Changing an antibody interface against a Larkinella DUF1508 protein

The target was a DUF1508 domain-containing protein from Larkinella, possibly a single domain of it. Its binding site spanned helices, strands and loops, mixing nonpolar and charged side chains. The binder was an antibody Fv. All structures and outcomes described here were computed, not measured.

Target sequence: MHFLIENVPQFDNQFQFRLMNNAKESILVSRLFTSKEICHMAISATRRAGVEVDNYPIWDLPGNIRFNLFVARDCLLIGAIRYKTIEERDQAIQTVANGIAQATTRDQTFDLPLAA

Starting Fv: VH: EVQLVESGGGLVQPGGSLRLSCAASGFTFSNYWMNWVRQAPGKGLEWVGEIKIKQFRGTTHYAESVKGRFTISRDDSKNSLYLQMNSLKTEDTAVYYCARNGIEPEEDEVYYLPDAPWGQGTTVTVSS VL: DIVMTQTPLSLSVTPGQPASISCKSSQSLEDDLGTIFLNWVLQKPGQSPQRLIYEASNRSSGVPDRFSGSGSGTDFTLKISRVEAEDVGVYYCMQTVGPDTFGQGTKLEIK

Predicted starting complex, target first:
Amino acid sequence: MHFLIENVPQFDNQFQFRLMNNAKESILVSRLFTSKEICHMAISATRRAGVEVDNYPIWDLPGNIRFNLFVARDCLLIGAIRYKTIEERDQAIQTVANGIAQATTRDQTFDLPLAA
Amino acid sequence: EVQLVESGGGLVQPGGSLRLSCAASGFTFSNYWMNWVRQAPGKGLEWVGEIKIKQFRGTTHYAESVKGRFTISRDDSKNSLYLQMNSLKTEDTAVYYCARNGIEPEEDEVYYLPDAPWGQGTTVTVSS
Amino acid sequence: DIVMTQTPLSLSVTPGQPASISCKSSQSLEDDLGTIFLNWVLQKPGQSPQRLIYEASNRSSGVPDRFSGSGSGTDFTLKISRVEAEDVGVYYCMQTVGPDTFGQGTKLEIK
Repeated sequence: MHFLIENVPQFDNQFQFRLMNNAKESILVSRLFTSKEICHMAISATRRAGVEVDNYPIWDLPGNIRFNLFVARDCLLIGAIRYKTIEERDQAIQTVANGIAQATTRDQTFDLPLAA
Repeated sequence: EVQLVESGGGLVQPGGSLRLSCAASGFTFSNYWMNWVRQAPGKGLEWVGEIKIKQFRGTTHYAESVKGRFTISRDDSKNSLYLQMNSLKTEDTAVYYCARNGIEPEEDEVYYLPDAPWGQGTTVTVSS
Repeated sequence: DIVMTQTPLSLSVTPGQPASISCKSSQSLEDDLGTIFLNWVLQKPGQSPQRLIYEASNRSSGVPDRFSGSGSGTDFTLKISRVEAEDVGVYYCMQTVGPDTFGQGTKLEIK
């Protein structure tokens, strides 16, 4: 799994990061940030917070079995996957927690020219 | 308007028990971690403990001075926070406040530390 | 536990003069995102505590602009540019990194 930093097409100077699995699915999605520098700082904090399963708030309702990741009081990552069972969701948390500290970061942002 | 109203204080002998309540209104209580804070007569503020929301499995944490004697609980259907105090000591004499913590894990577009409103307090006196 | 140390513990100020309160924490209150988990709380005589400043420098709603907070890391300051009679009370710094802890309080009185 890896982190991916991207431009947000709808907003100038807005960036977002995601935690991706090997199937190119988003596991966790960040809020919007005004710089790539802040995204890198938030990814660093996410690696630290994500090793503790107690930082993963959970939802148990049928059709909405999921988790988020609480990184800090001002940084919550939103779970993008809905699981079929609680057991699958709990296993996904363990998988993320076990690997997130070693997840690499890929920057797919573009320095857009001021052509407009 | 955000309101927090504590109740259940009174006079109790050492070794006794009391249960404090905090009624919340004007906000979505189930989205916030909650604190108990106390103030002994003529002293400063002392944190007592916290309780997290259901999504964090309702986990509680306590100050060392009350651990094992006090229990925090919440009932989200009644917008109520509770403090069960057992094995009370004279050192537990204080005004007890409930306070809202600023966590909103459901809000992906709103990232504020909300105001930390406090109730008016309820007085607990532990006297032999 | 994070220990919060305030100085001075008491201030006596002539109305219209400035006041300054220092708060030092036993460890950094700043996270990896640069967010500072320090609040200032005022307890006026006979009243419940209320928050003045959050995140070291942001005034809560309704707080006059004569109050300002500053600092980073472990060292923080609350300033009142011109003390008024309504400002009397006890001022606490409070950290919110872990379980909340408070400074000892600074009592502000009018000369």

The prefixes H: and L: mark the binder's heavy and light chains, and residues without a prefix belong to the target. Numbering is sequential along each chain.

In the starting model, H:Q55, H:F56 and H:R57 of CDR-H2 lay along the target from N55 to W59. H:W33, H:F56 and H:I103 gathered around F70, and H:D108 touched I78. In the light chain, L:D32 formed a salt bridge with R48, L:L33 rested against M41, A42 and C75, and both L:F37 and L:T96 met R73. Each design was built from, and compared with, the best so far, called the incumbent.

Design 1 made the change H:F56S, and predicted binding worsened sharply. The phenylalanine had lain against N55, P57 and F70, whereas the serine variant could not be placed reliably on the target. A small hydroxyl side chain probably could not replace the ring's broad nonpolar surface.

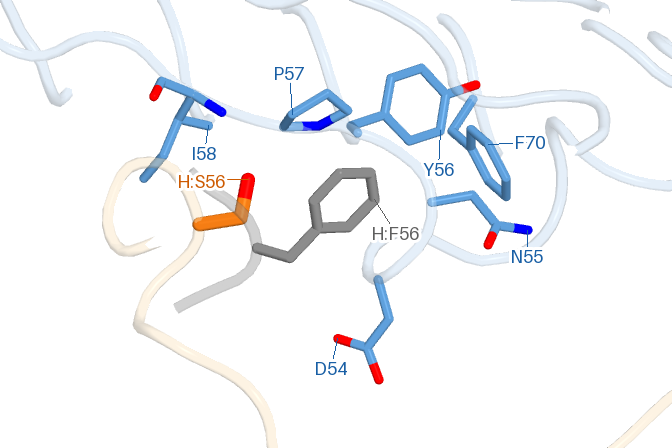
H:F56S laid onto the incumbent's pose near target N55, P57 and F70, with the old side chain gray, the new one orange and target residues blue. Throughout, dashed lines are the polar contacts of just the one model drawn; some don't hold up in repeat predictions, and the text doesn't count them.

Design 2 introduced H:R57V, which greatly lowered predicted affinity relative to the incumbent. The arginine had donated a hydrogen bond to the backbone of Y56 and leaned on I58. No dependable pose emerged with valine, whose short side chain cannot make that bond.

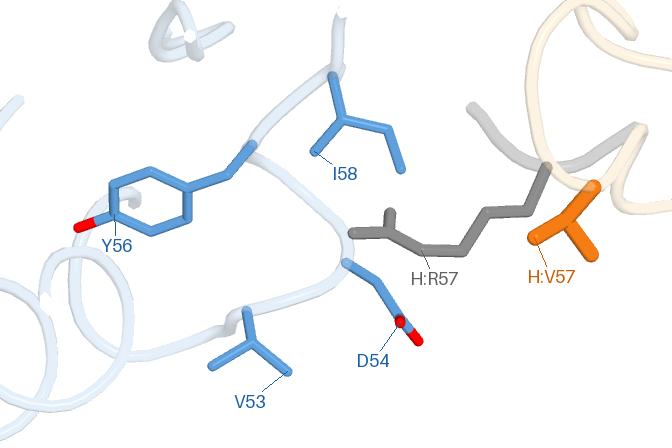
H:R57V laid onto the incumbent's pose near target V53, Y56 and I58.

Design 3, combining H:R57K with H:Y111F in CDR-H3, was predicted to perform far worse than the incumbent. H:R57 had bonded to the target backbone, while H:Y111 had made no consistent contact, and the variant's binding mode was uncertain. Lysine keeps the charge but lacks arginine's flat array of hydrogen bond donors. That made it a plausible cause, although the two changes were not separated.

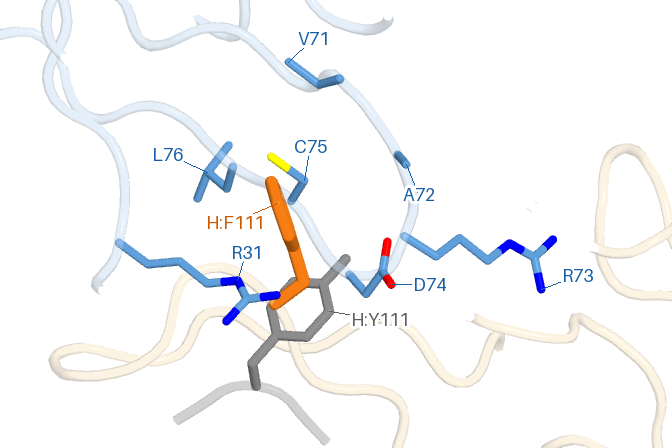
H:Y111F laid onto the incumbent's pose near the target stretch from V71 to L76.

In design 4, H:Q55L left predicted affinity greatly diminished. The glutamine had rested on P57 and W59 while its backbone bonded to that of I58, and the leucine variant had no trustworthy pose. Leucine could in principle keep a backbone bond, so the contacts did not fully explain the loss. The starting design remained the incumbent.

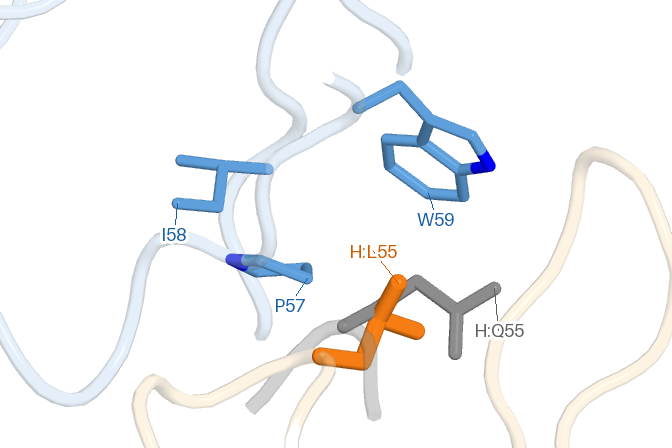
H:Q55L beside target P57, I58 and W59.

Design 5 carried L:F37I in CDR-L1, and the computed verdict was improved binding. The phenylalanine had touched R73, whereas isoleucine made no lasting target contact. Elsewhere, H:E107 gained contacts with W59 and R66, including a salt bridge to the latter, and H:I103 left F70. The smaller side chain may have helped indirectly by letting CDR-H3 settle differently. This design became the incumbent.

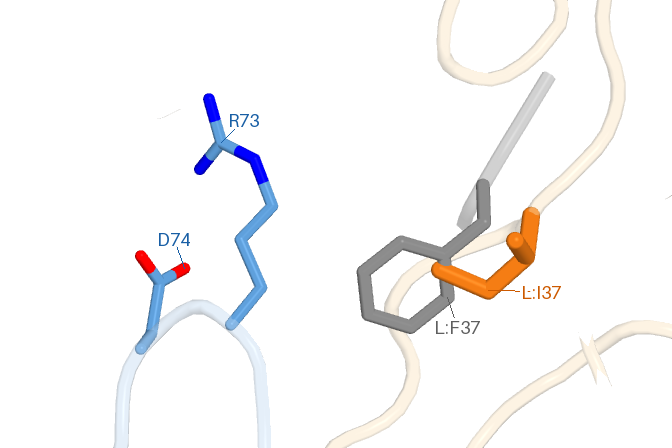
L:F37I with target R73 and D74.

Design 6 introduced H:F56N, and expected affinity fell far below the incumbent's. The ring had been in contact with P57 and F70, and with asparagine the complex could not be modelled with confidence. Like serine, asparagine was probably too small and polar for those nonpolar neighbours.

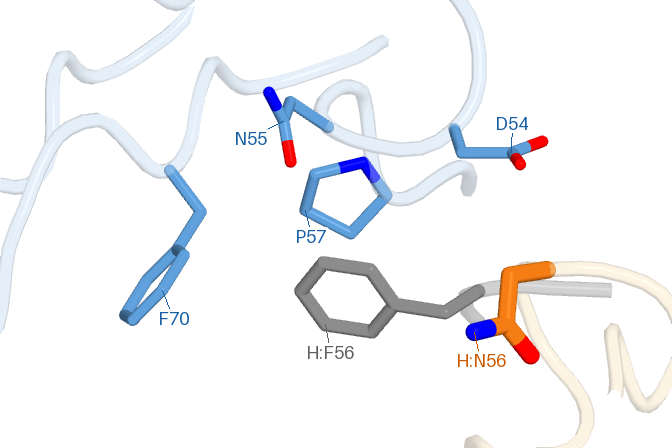
H:F56N laid onto the incumbent's pose near target D54, N55, P57 and F70.

Design 7 applied H:R57V to the new incumbent and was predicted to perform far worse. Here the arginine had bonded to the backbones of both V53 and Y56, and valine again gave no reliable pose. The same result in two backgrounds suggested that reaching those backbone carbonyls mattered.

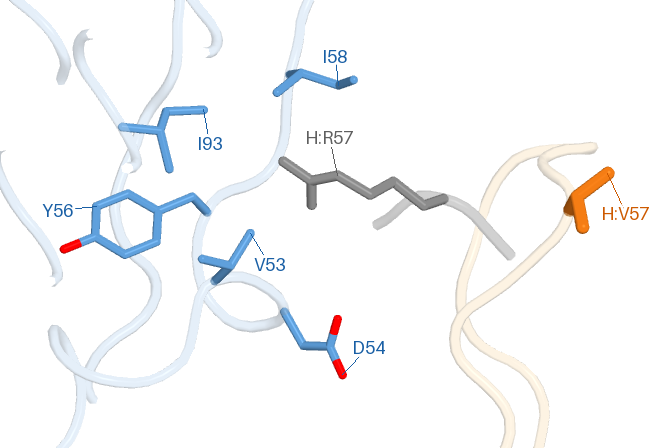
H:R57V laid onto the incumbent's pose near target V53, Y56, I58 and I93.

With L:E55N in CDR-L2, design 8 had diminished predicted affinity. The glutamate had only grazed R73, and asparagine kept no regular contact. Contacts of H:V110 with F70 and of L:L33 with M41 also disappeared. Opposite charges attract without close packing, so removing the negative charge near R73 may have been the cost. The change was dropped.

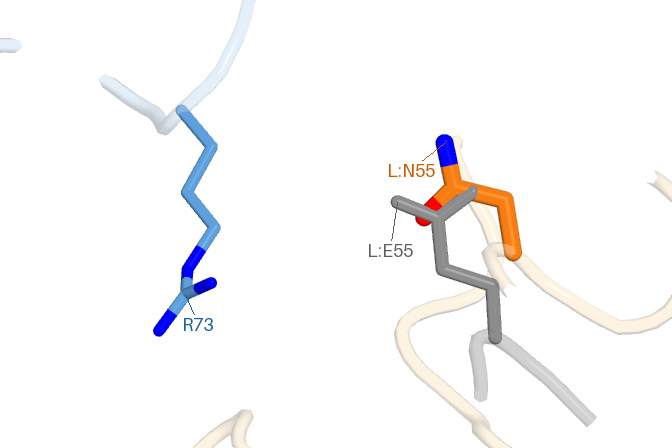
L:E55N with target R73.

Design 9 paired H:T59R in CDR-H2 with H:Y112R in CDR-H3, and predicted binding improved. H:T59 had scarcely reached D54, whereas the longer arginine lay against it and formed a salt bridge. H:R112 kept the tyrosine's contact with R73 and added a salt bridge to D74, while H:D108 lost one to R66. Pairing with the target's acidic residues plausibly helped, but neither change could be credited alone. Both were carried into the new incumbent.

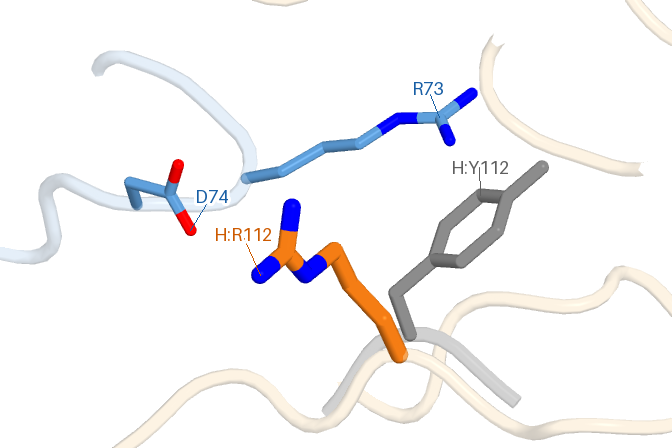
H:Y112R beside target R73 and D74.

Design 10 introduced H:P105F in CDR-H3, which greatly raised predicted affinity. The proline had made no stable contact, but the phenylalanine settled against F70. H:D108 regained its salt bridge with R66, bonded to N68 and touched I78. Meanwhile H:E107 lost its packing against R66 and a backbone hydrogen bond with N68, and H:V110 left F70. Contact between the aromatic rings probably contributed, and removing proline's backbone restraint may have too. This design became the incumbent.

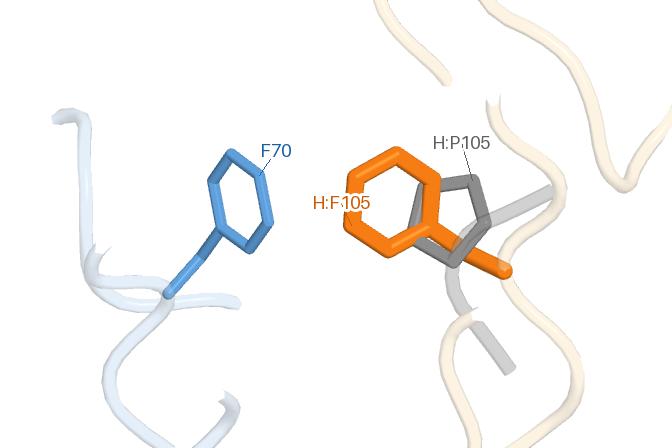
H:P105F beside target F70.

Design 11, the L:E55D variant, was predicted to perform on par with the incumbent. Aspartate brushed R73 just as glutamate had. Since the similarly sized but neutral asparagine had fared worse earlier, charge seemed to matter more here than length. The incumbent kept its glutamate.

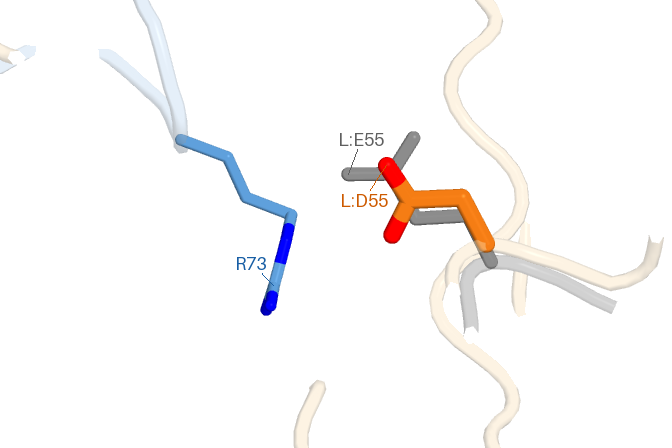
L:E55D with target R73.

In design 12, H:D108Y in CDR-H3 left predicted affinity about the same. The aspartate's salt bridge to R66 and hydrogen bond to N68 gave way to a tyrosine that lay against R66, still touched I78 and bonded to R82. H:E107 gained hydrogen bonds with N64 and N68, and H:Q55 gained packing against I58. The gains and losses apparently balanced, and the change was not kept.

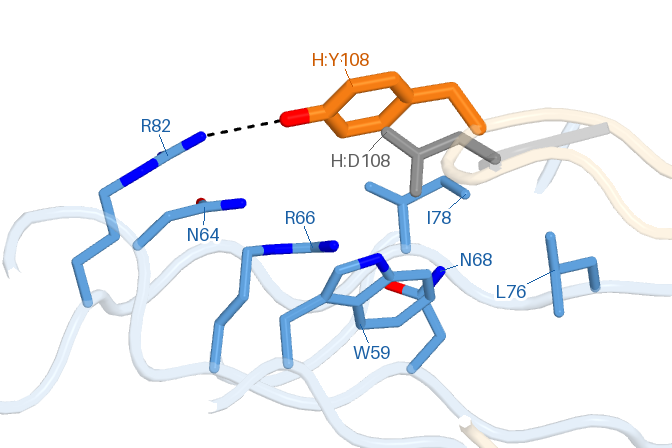
H:D108Y among target N64, R66, N68, I78 and R82.

Design 13 made the change L:T35S in CDR-L1, and computed binding held steady. Both side chains touched R73 and formed a hydrogen bond with it. Their shared hydroxyl appeared sufficient, with threonine's methyl group adding little. The incumbent stayed.

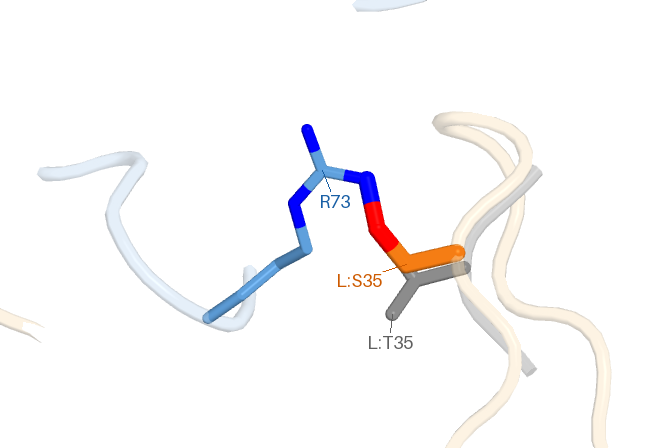
L:T35S beside target R73.

Design 14 introduced H:F56M, which lowered predicted affinity. Methionine kept the contacts with P57 and F70 but lost N55. Renewed contacts of H:E107 with R66 and N68, and of H:V110 with F70, did not make up the difference. The loss was milder than with serine or asparagine in earlier backgrounds, suggesting that a flexible nonpolar chain could partly stand in for the ring.

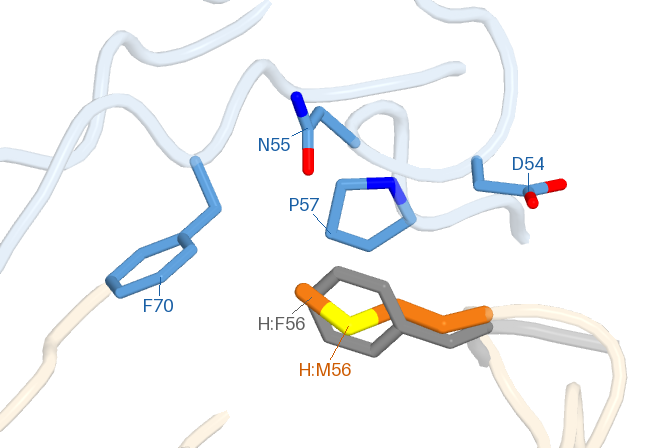
H:F56M beside target D54, N55, P57 and F70.

Design 15, carrying H:R59K, was expected to perform about as well as the incumbent. Lysine preserved both the packing and the salt bridge with D54, so a long, positively charged side chain of either kind seemed to serve. The incumbent retained arginine.

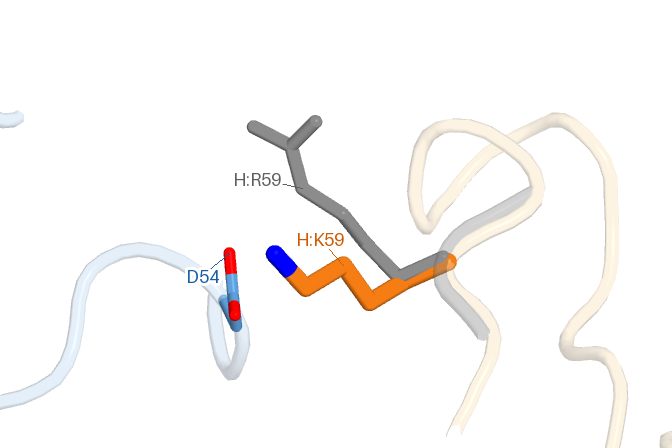
H:R59K beside target D54.

Design 16 combined H:F56N with H:R59T, and predicted affinity was greatly diminished. Asparagine exchanged the ring's contacts with N55, P57 and F70 for a hydrogen bond to the D54 backbone. Threonine touched D54 and made a hydrogen bond in place of the salt bridge. H:K52 gained its own salt bridge with D54, and H:V110 touched F70. H:F56N alone had already caused a large predicted loss, so it may have been enough here, while the share due to H:R59T remained unknown.

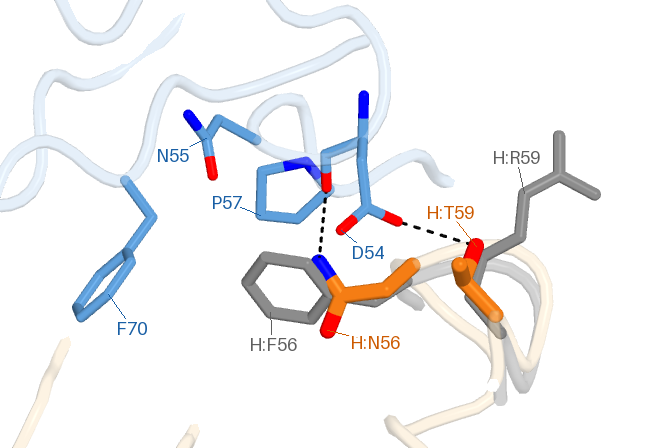
H:F56N and H:R59T with target D54, N55, P57 and F70.

The best overall was design 10, which carried L:F37I, H:T59R, H:Y112R and H:P105F. It was predicted to bind far better than the start, and its interface was modelled with confidence.

Final Fv: VH: EVQLVESGGGLVQPGGSLRLSCAASGFTFSNYWMNWVRQAPGKGLEWVGEIKIKQFRGRTHYAESVKGRFTISRDDSKNSLYLQMNSLKTEDTAVYYCARNGIEFEEDEVYRLPDAPWGQGTTVTVSS VL: DIVMTQTPLSLSVTPGQPASISCKSSQSLEDDLGTIILNWVLQKPGQSPQRLIYEASNRSSGVPDRFSGSGSGTDFTLKISRVEAEDVGVYYCMQTVGPDTFGQGTKLEIK

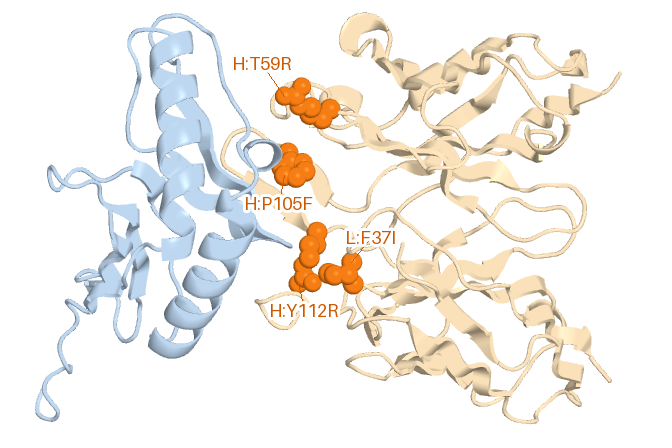
The whole final complex, with the target pale blue, the binder pale orange and side chains that differ from the start as orange spheres.

Against this target, the predictions favored an intact CDR-H2 grip on the stretch from V53 to W59: glutamine at H:55 against P57 and W59, phenylalanine at H:56 against P57 and F70, and arginine at H:57 to reach the target backbone. They also favored aromatic packing around F70, where H:F105 joined H:W33 and H:F56 and gave the largest predicted gain.

Around that core, the models favored arginine or lysine at H:59 opposite D54 and an acidic residue at L:55 near R73. Arginine at H:112 was less clearly supported, because it arrived alongside H:R59 and, in the final model, sat near the like charge of R73 without its salt bridge to D74. Isoleucine was preferred to phenylalanine at L:37, while L:35 accepted threonine or serine and H:108 accepted aspartate or tyrosine. L:D32 and L:L33 covered the helix around A45 and R48 but, like H:W33, were never varied. The predictions argued against small polar residues or methionine at H:56, leucine at H:55, giving up arginine at H:57, and removing the charge at L:55.